The target is the type II secretory pathway predicted ATPase ExeA.

Target sequence: MLIGEVAIYDFINATSEMASRFDLIAVPRWQYDETYLMLLDSLEAALPLARSSDLSNQPLARLIYSLSEGLIGEIVAIVTKAAVAATRSGSERITKATLDELRHVPISQRRNSALRESLL

Starting antibody Fv, numbered sequentially along each chain: VH: EVQLVESGGGLVQPGGSLRLSCAASGFDFSLYQMNWVRQAPGKGLEWVGQINRKTKNYTTHYAESVKGRFTISRDDSKNSLYLQMNSLKTEDTAVYYCARDPNFLDPRFYWGQGTTVTVSS VL: DIVMTQTPLSLSVTPGQPASISCKSSQSSLDDDLDYYLNWVLQKPGQSPQRLIYEASNRDSGVPDRFSGSGSGTDFTLKISRVEAEDVGVYYCMQDEYPMTFGQGTKLEIK

Backbone model:
């Protein structure tokens, strides 16, 4: 299965034909292991930030994983939103404070619409 | 078991060069940032520099006191960390330790046993 | 660079008595809570350093529970509830974010 994203979830739900025929299964979660470390390194390398954030350090990696529940679409969304916030503030670095201020709600903790949004 | 074993220390004259090695075992060396830390006789610990892993582009950083004279490198295929020391000064005399930074895969910090570098006439 | 300042630099303790070592950082690290990077390291005579405490308050595996770390922001403390002869050595606070920096060290001796 390819990487699940919020955009693909929205596409599936927007087409009633796709929704009725598509087996809505949970997108596989990234494991908290070396593949996740490499993923975080790759995402950071793509960020337009002047300073290193070191996303794979223990506090940030743990927090991003907790907020994303290991879902690739959520990981990318969190990192992207944090990068935008770091750019706007002028800090040019993602920190724990940057992530906390996003007030990101993990997908399993969203209201009734969370089921449809979690189907990636 | 994580092990870090430094080698290559010795006696060298001011202005000389020396290359230290650190052999790593018991973990996936390629996934960890590595450091050199030194301790002058009778003094405290001083960070020398670091080199990140391949997926962080092997980025290096150095203490101001050694910048331009020391070069850190690594060879992941040999599980080895290196410190090339050029233009050595008497104040570089120290025991040199290699150290593995923690990350989320293993939060533990590991040190080698150290290798002694003496810079004197 | 974050400067780490330890007090006292030397400590002489009667066996069985408590000991306390203070570490103060030059910055609070408002964007990164320094607690996450704050370590206590012991170097026993003739040995390489070994970590005792990480993330300000977590004991490493095998470290006796008489060692405890506390503090936050810029002020950190290592406590030994009952000093034993094997505890002699030099204690360093250290933060392990770039650039890694150490306190000056506190030499603990048995009185």

All structures and outcomes described here are computational predictions, not measurements.

## Trial 1: H:R53K

H:R53K puts lysine into CDR-H2 (H: and L: mark the binder's heavy and light chains; target residues have no prefix). The original arginine lies against L37, forms a salt bridge with D41 and hydrogen-bonds to S56. The predicted effect is much weaker binding than in the starting design, which is retained. Lysine keeps the bonds to D41 and S56 but loses L37, while H:K56 shifts toward S52 and D54 and H:F104 leaves Q58. Charge alone seems insufficient without arginine's reach and flat guanidinium group.

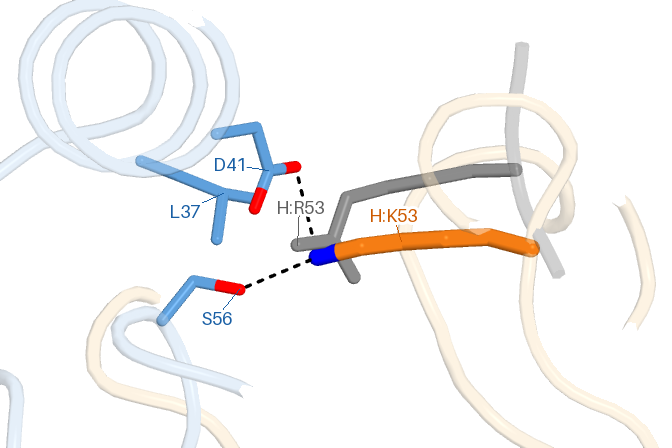
H:R53K with L37, D41 and S56, showing the old side chain in gray, the new one in orange and target residues in blue. Throughout, dashed lines are the polar contacts of just the one model drawn; some don't hold up in repeat predictions, and the text doesn't count them.

## Trial 2: H:F104Y

H:F104Y adds a hydroxyl to a CDR-H3 ring that contacts Y32, D33, Y36, L37, S56, Q58 and A61. Following this substitution, the modelled complex shows severely impaired binding, and phenylalanine stays. The variant cannot be placed reliably on the target. The site may lack room for a longer side chain with a polar tip.

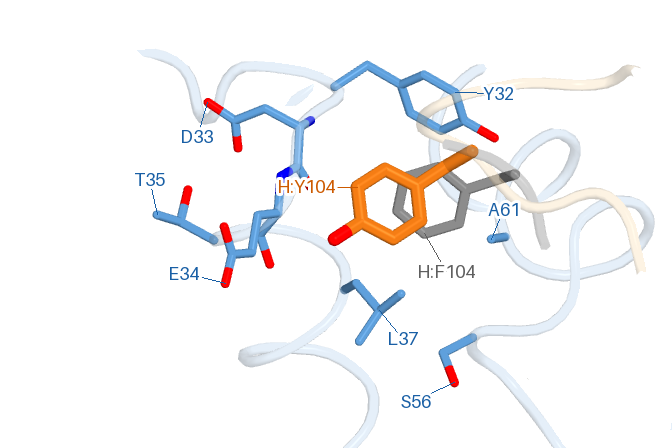
H:F104Y with Y32, D33, E34, T35, L37, S56 and A61.

## Trial 3: H:N103H

H:N103H replaces a CDR-H3 asparagine that only grazes L37, S56 and Q58. In the prediction, the variant seems to bind far less strongly than the best design so far, and it is dropped. No dependable binding geometry emerges, so crowding by the larger imidazole ring is only a possible explanation.

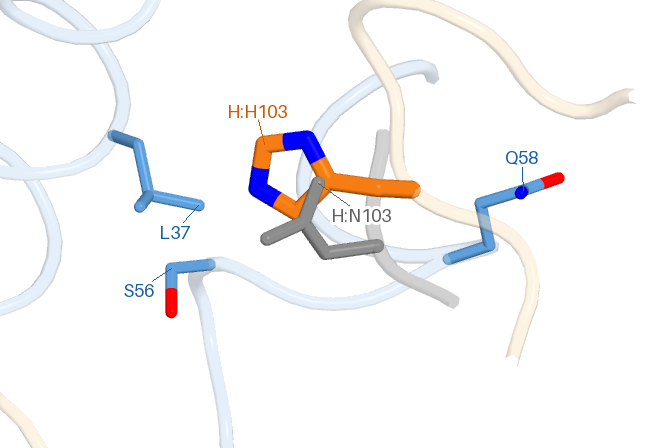
H:N103H with L37, S56 and Q58.

## Trial 4: L:D32L

L:D32L exchanges a CDR-L1 aspartate, which rests against T95, for leucine. The variant is expected to bind more strongly and becomes the best design so far. Leucine makes no persistent target contact in this model, so the contacts do not explain the gain. Removing a charge from this acidic loop may reduce repulsion or the cost of shedding water.

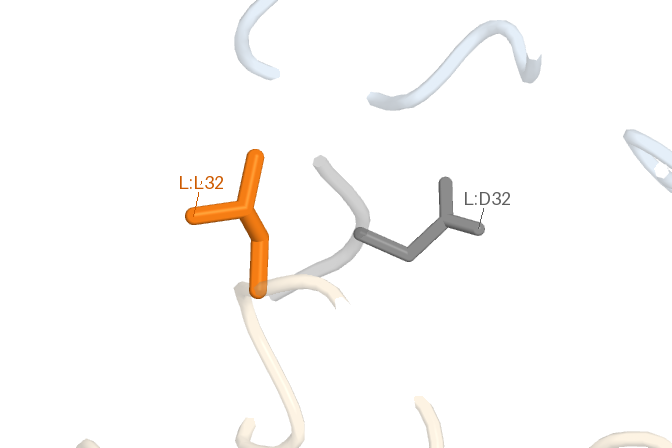
L:D32L, with the old binder overlaid on the new pose and no target residue near enough to draw.

## Trial 5: H:R53L

H:R53L places leucine where arginine engages L37, D41 and S56. Compared with the best design so far, the variant's computed affinity is much lower, and arginine is kept. The model settles on no reliable arrangement. Leucine is nonpolar and can supply neither the salt bridge nor the hydrogen bond, which probably accounts for the loss.

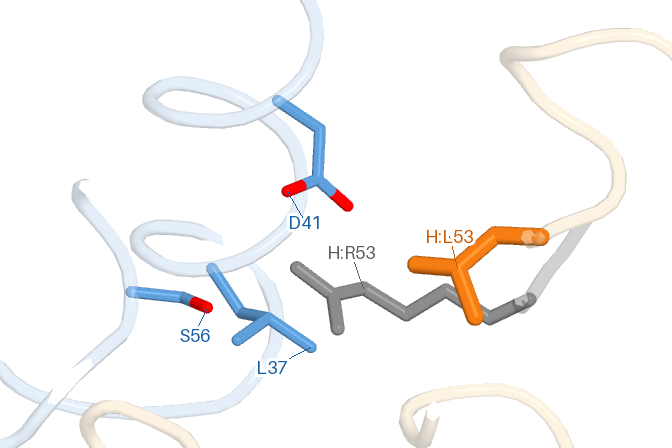
H:R53L overlaid on the earlier design's pose, with L37, D41 and S56.

## Trial 6: H:L31M

H:L31M replaces the CDR-H1 leucine lying against E34 with methionine. The expected effect is that binding weakens, so leucine remains. Methionine touches E34 and also reaches L37 and M38, but H:F104 no longer rests against S56. The wider contact may not repay the cost of ordering a flexible side chain and disturbing CDR-H3.

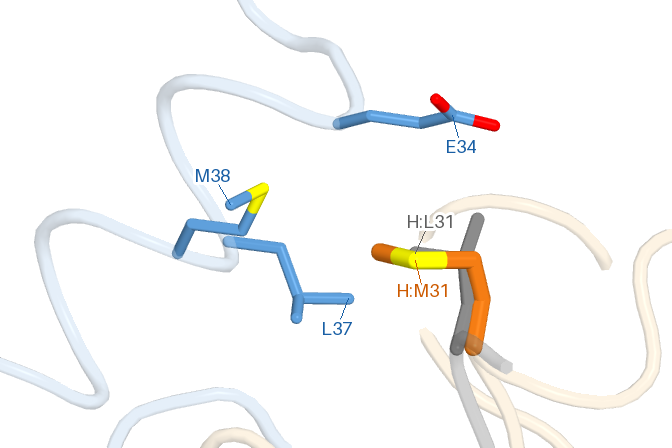
H:L31M with E34, L37 and M38.

## Trial 7: H:F104V

H:F104V shortens the residue that contacts Y32, D33, Y36, L37, S56, Q58 and A61 and shares a backbone hydrogen bond with S56. After the substitution, predicted binding is about unchanged, and the best design so far keeps phenylalanine.

Valine holds on to Y32, D33, Y36 and L37 and gives up the rest. H:N103 settles against L37, H:T55 loses its packing with D41, and L:D33 approaches the like-charged D100. This suggests that nonpolar contact around Y32, Y36 and L37 matters more than aromaticity.

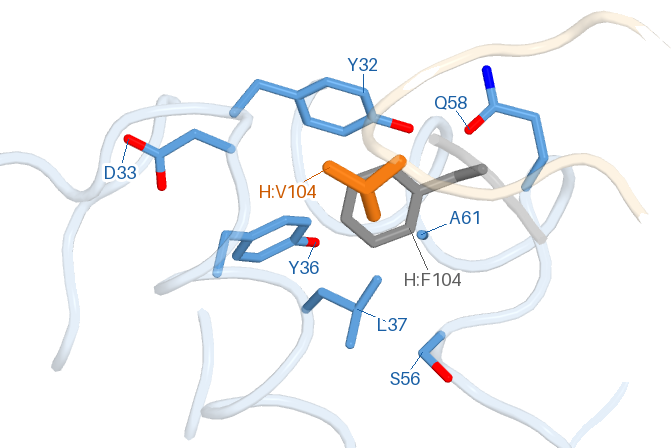
H:F104V with Y32, D33, Y36, L37, S56, Q58 and A61.

## Trial 8: H:R53Y

H:R53Y substitutes tyrosine for the arginine that meets L37, D41 and S56. The modelled variant appears to bind far more weakly than the best design so far and is set aside. Its position on the target is uncertain. A rigid, neutral ring cannot form the salt bridge with D41 and may fit the space poorly.

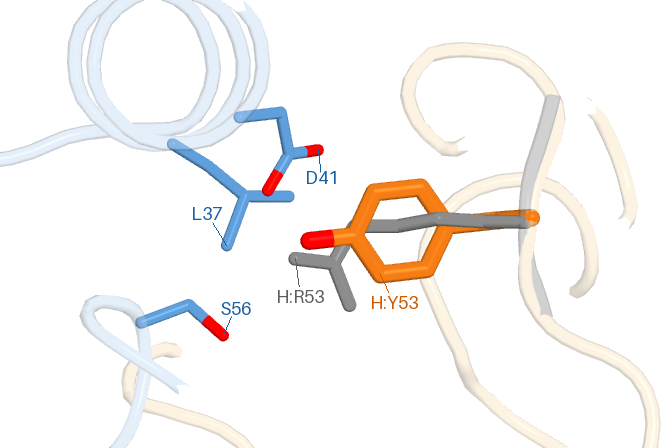
H:R53Y overlaid on the earlier design's pose, with L37, D41 and S56.

## Trial 9: H:L31M, H:F104S and L:E97D

This trial combines H:L31M, H:F104S and L:E97D. Beforehand, H:L31 touches E34, H:F104 occupies the site around Y36 and L37, and L:E97 in CDR-L3 lies against R93 in a salt bridge. The variant is predicted to bind less strongly, and none of the substitutions is kept.

H:M31 again spans E34, L37 and M38. H:S104 retains only Y32 and the backbone bond to S56, while L:D97 keeps the salt bridge without the packing. Elsewhere, H:N103 gains L37 and L:Y36 gains L60. H:L31M is unfavorable alone and may contribute, but the effects of the other substitutions cannot be separated.

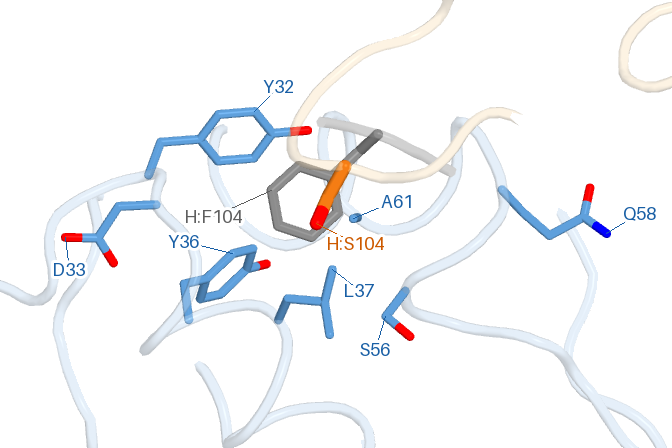
H:F104S with Y32, D33, Y36, L37, S56, Q58 and A61.

## Trial 10: H:L31E

H:L31E introduces glutamate where leucine touches E34. Predicted affinity is far lower than that of the best design so far, which stands. The variant has no well-defined placement, but repulsion between the new carboxylate and E34 is a plausible cause.

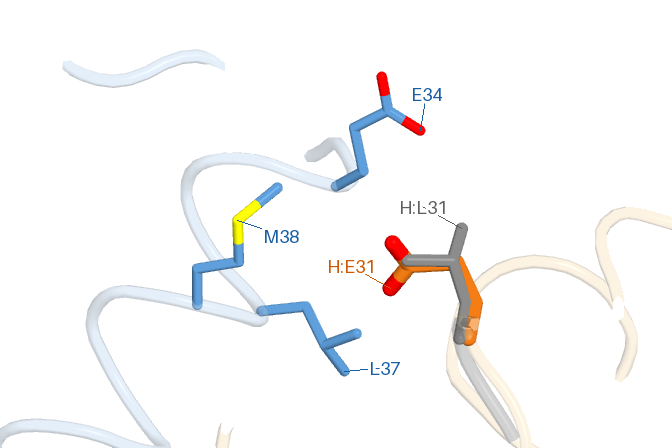
H:L31E overlaid on the earlier design's pose, with E34, L37 and M38.

## Trial 11: H:N103L

H:N103L swaps the asparagine that brushes L37, S56 and Q58 for leucine. The computed effect is weaker binding, so asparagine stays. Leucine sits more closely against L37 and S56, and L:Y37 gains contact with P59, so lost packing does not explain the result. Since histidine also fares poorly, a small polar amide may best suit the loop's conformation.

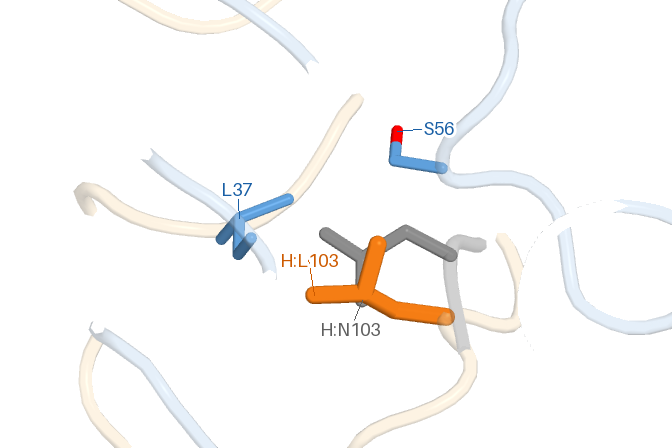
H:N103L with L37 and S56.

## Trial 12: H:D101R

H:D101R reverses the charge of a CDR-H3 residue with no lasting target contact. Following the substitution, the modelled complex shows improved binding, and H:D101R joins L:D32L in the best design so far. Arginine forms a salt bridge with D54. Its length and positive charge probably let it engage an acidic target loop that aspartate would tend to repel.

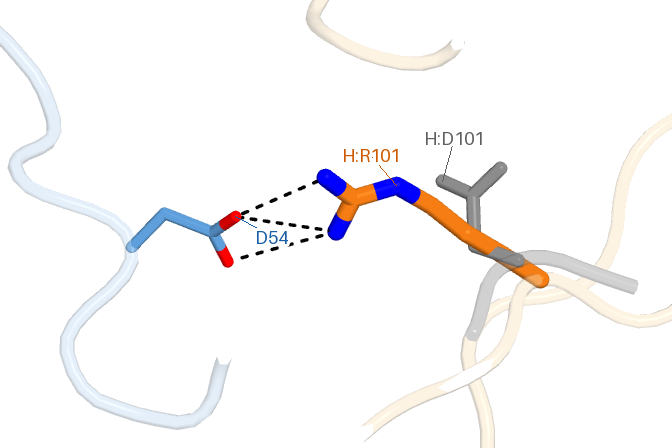
H:D101R with D54.

## Trial 13: H:F104H

H:F104H puts imidazole in place of the phenyl ring among Y32, D33, Y36, L37, S56, Q58 and A61. It seems from the prediction that the variant binds much less strongly than the best design so far, and it is discarded.

Histidine still contacts Y32, Y36, L37 and A61 and hydrogen-bonds to the backbone of D33 and S56, while L:D33 meets K96. The new bonds probably fail to offset the cost of burying a polar ring where nonpolar valine is tolerated.

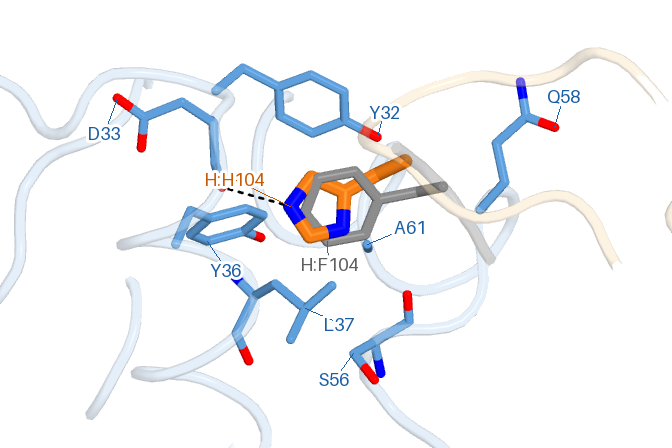
H:F104H with Y32, D33, Y36, L37, S56, Q58 and A61.

## Trial 14: H:F104R

H:F104R brings arginine to the same site, where phenylalanine's neighbors include Y32, D33, Y36 and L37. The variant is expected to bind far less strongly and is not carried forward. No trustworthy complex is obtained. Despite the nearby D33, a long, charged side chain seems ill suited to this largely nonpolar site.

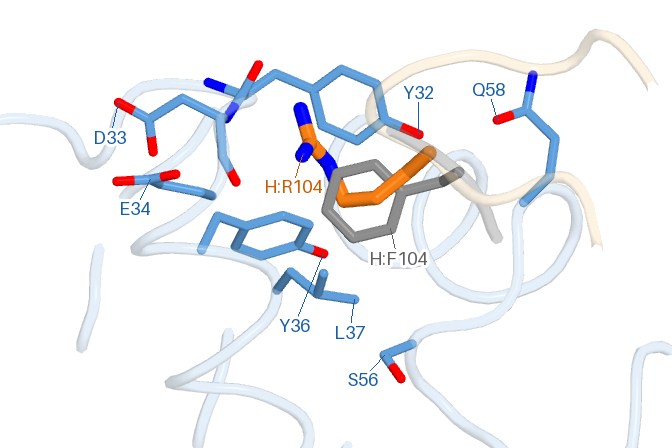
H:F104R with Y32, D33, E34, Y36, L37, S56 and Q58.

## Trial 15: L:D35K, L:E97L and L:M100L

L:D35K in CDR-L1 accompanies L:E97L and L:M100L in CDR-L3. Of the old residues, only L:E97 contacts the target consistently, through its salt bridge with R93. Predicted affinity is higher than that of the best design so far, and all three substitutions are kept.

L:L97 now lies against R93, while L:K35 and L:L100 make no stable target contact. L:D31 loses a salt bridge with R51, and L:Y37 loses its hydrogen bond to N57. These contacts do not readily explain the gain. Nonpolar packing, a less acidic light chain or altered loop shape could each help, but no single substitution can be credited.

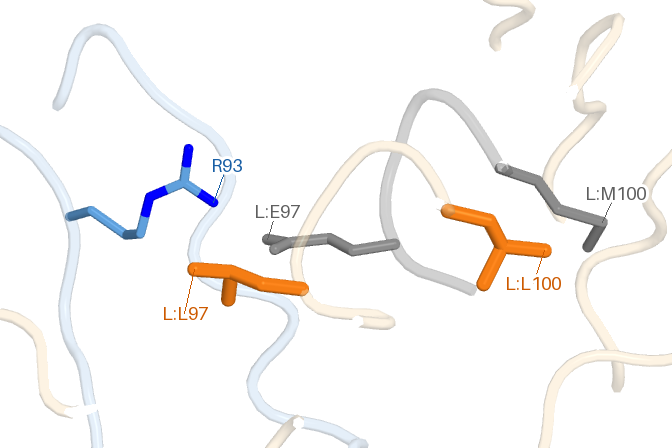
L:E97L and L:M100L with R93.

## Trial 16: L:Y54V

L:Y54V shrinks a framework tyrosine that makes only glancing contact with Q58. The predicted effect is that binding weakens, and tyrosine is retained. Valine has no sustained contact with the target. H:P107 loses Q58, L:E55 loses its salt bridge with R62 and L:L97 leaves R93, whereas H:T55, H:N103 and H:F104 gain M38, L37 and Q58, respectively. The tyrosine may therefore act indirectly, supporting its neighbors and the binder's orientation.

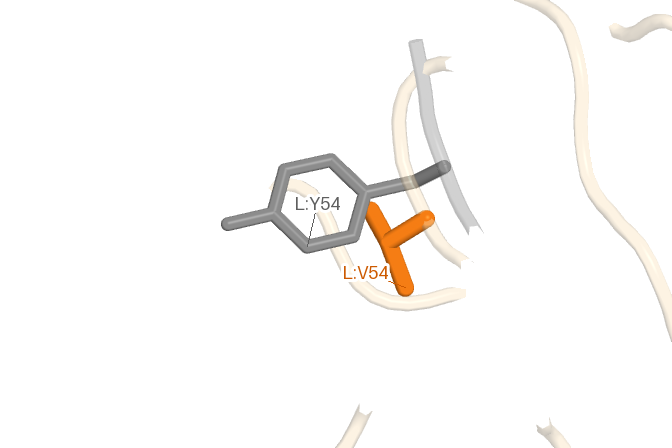
L:Y54V, with the old binder overlaid on the new pose and no target residue near enough to draw.

## Final design and target preferences

The highest-ranked design is the variant from trial 15, carrying H:D101R, L:D32L, L:D35K, L:E97L and L:M100L. It is predicted to bind far more strongly than the starting design, and its interface is modelled with confidence.

Final sequence: VH: EVQLVESGGGLVQPGGSLRLSCAASGFDFSLYQMNWVRQAPGKGLEWVGQINRKTKNYTTHYAESVKGRFTISRDDSKNSLYLQMNSLKTEDTAVYYCARRPNFLDPRFYWGQGTTVTVSS VL: DIVMTQTPLSLSVTPGQPASISCKSSQSSLDLDLKYYLNWVLQKPGQSPQRLIYEASNRDSGVPDRFSGSGSGTDFTLKISRVEAEDVGVYYCMQDLYPLTFGQGTKLEIK

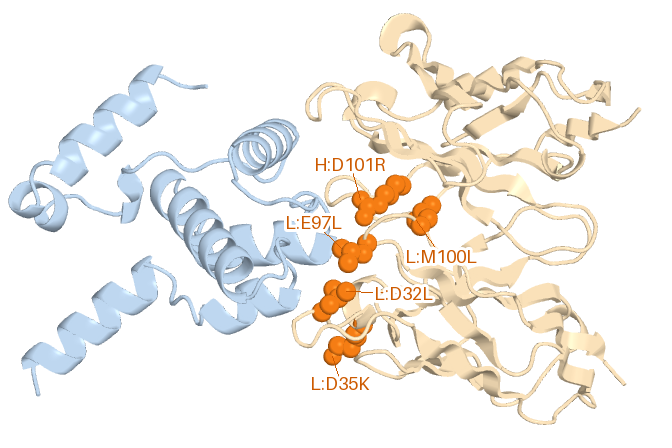
The whole final complex, with the target in pale blue, the binder in pale orange and side chains that differ from the start as orange spheres.

The predictions favor a nonpolar center flanked by complementary charges. At the center, H:F104 and H:L105 cover the surface from Y32 to L37. Position H:104 needs a hydrophobic side chain, with phenylalanine and valine about equal. Around it, basic residues meet the target's acids: H:R53 pairs with D41, H:K56 with E44 and H:R101 with D54, while H:T55 hydrogen-bonds to D41. Among the residues tried, arginine is strongly preferred at H:53, and leucine ranks first at H:31 and asparagine at H:103.

On the light chain, the models favor leucine over aspartate at L:32, which touches T95 in the final complex, and tyrosine over valine at L:54, next to the salt bridge from L:E55 to R62. Leucine at L:97 against R93 is supported only together with L:D35K and L:M100L.

The predictions argue against polar or charged side chains at H:104, an acid facing E34, and larger residues at H:103. They also caution against pursuing extra contacts for their own sake, since methionine at H:31 and leucine at H:103 both touch the target more extensively yet lower the predicted affinity.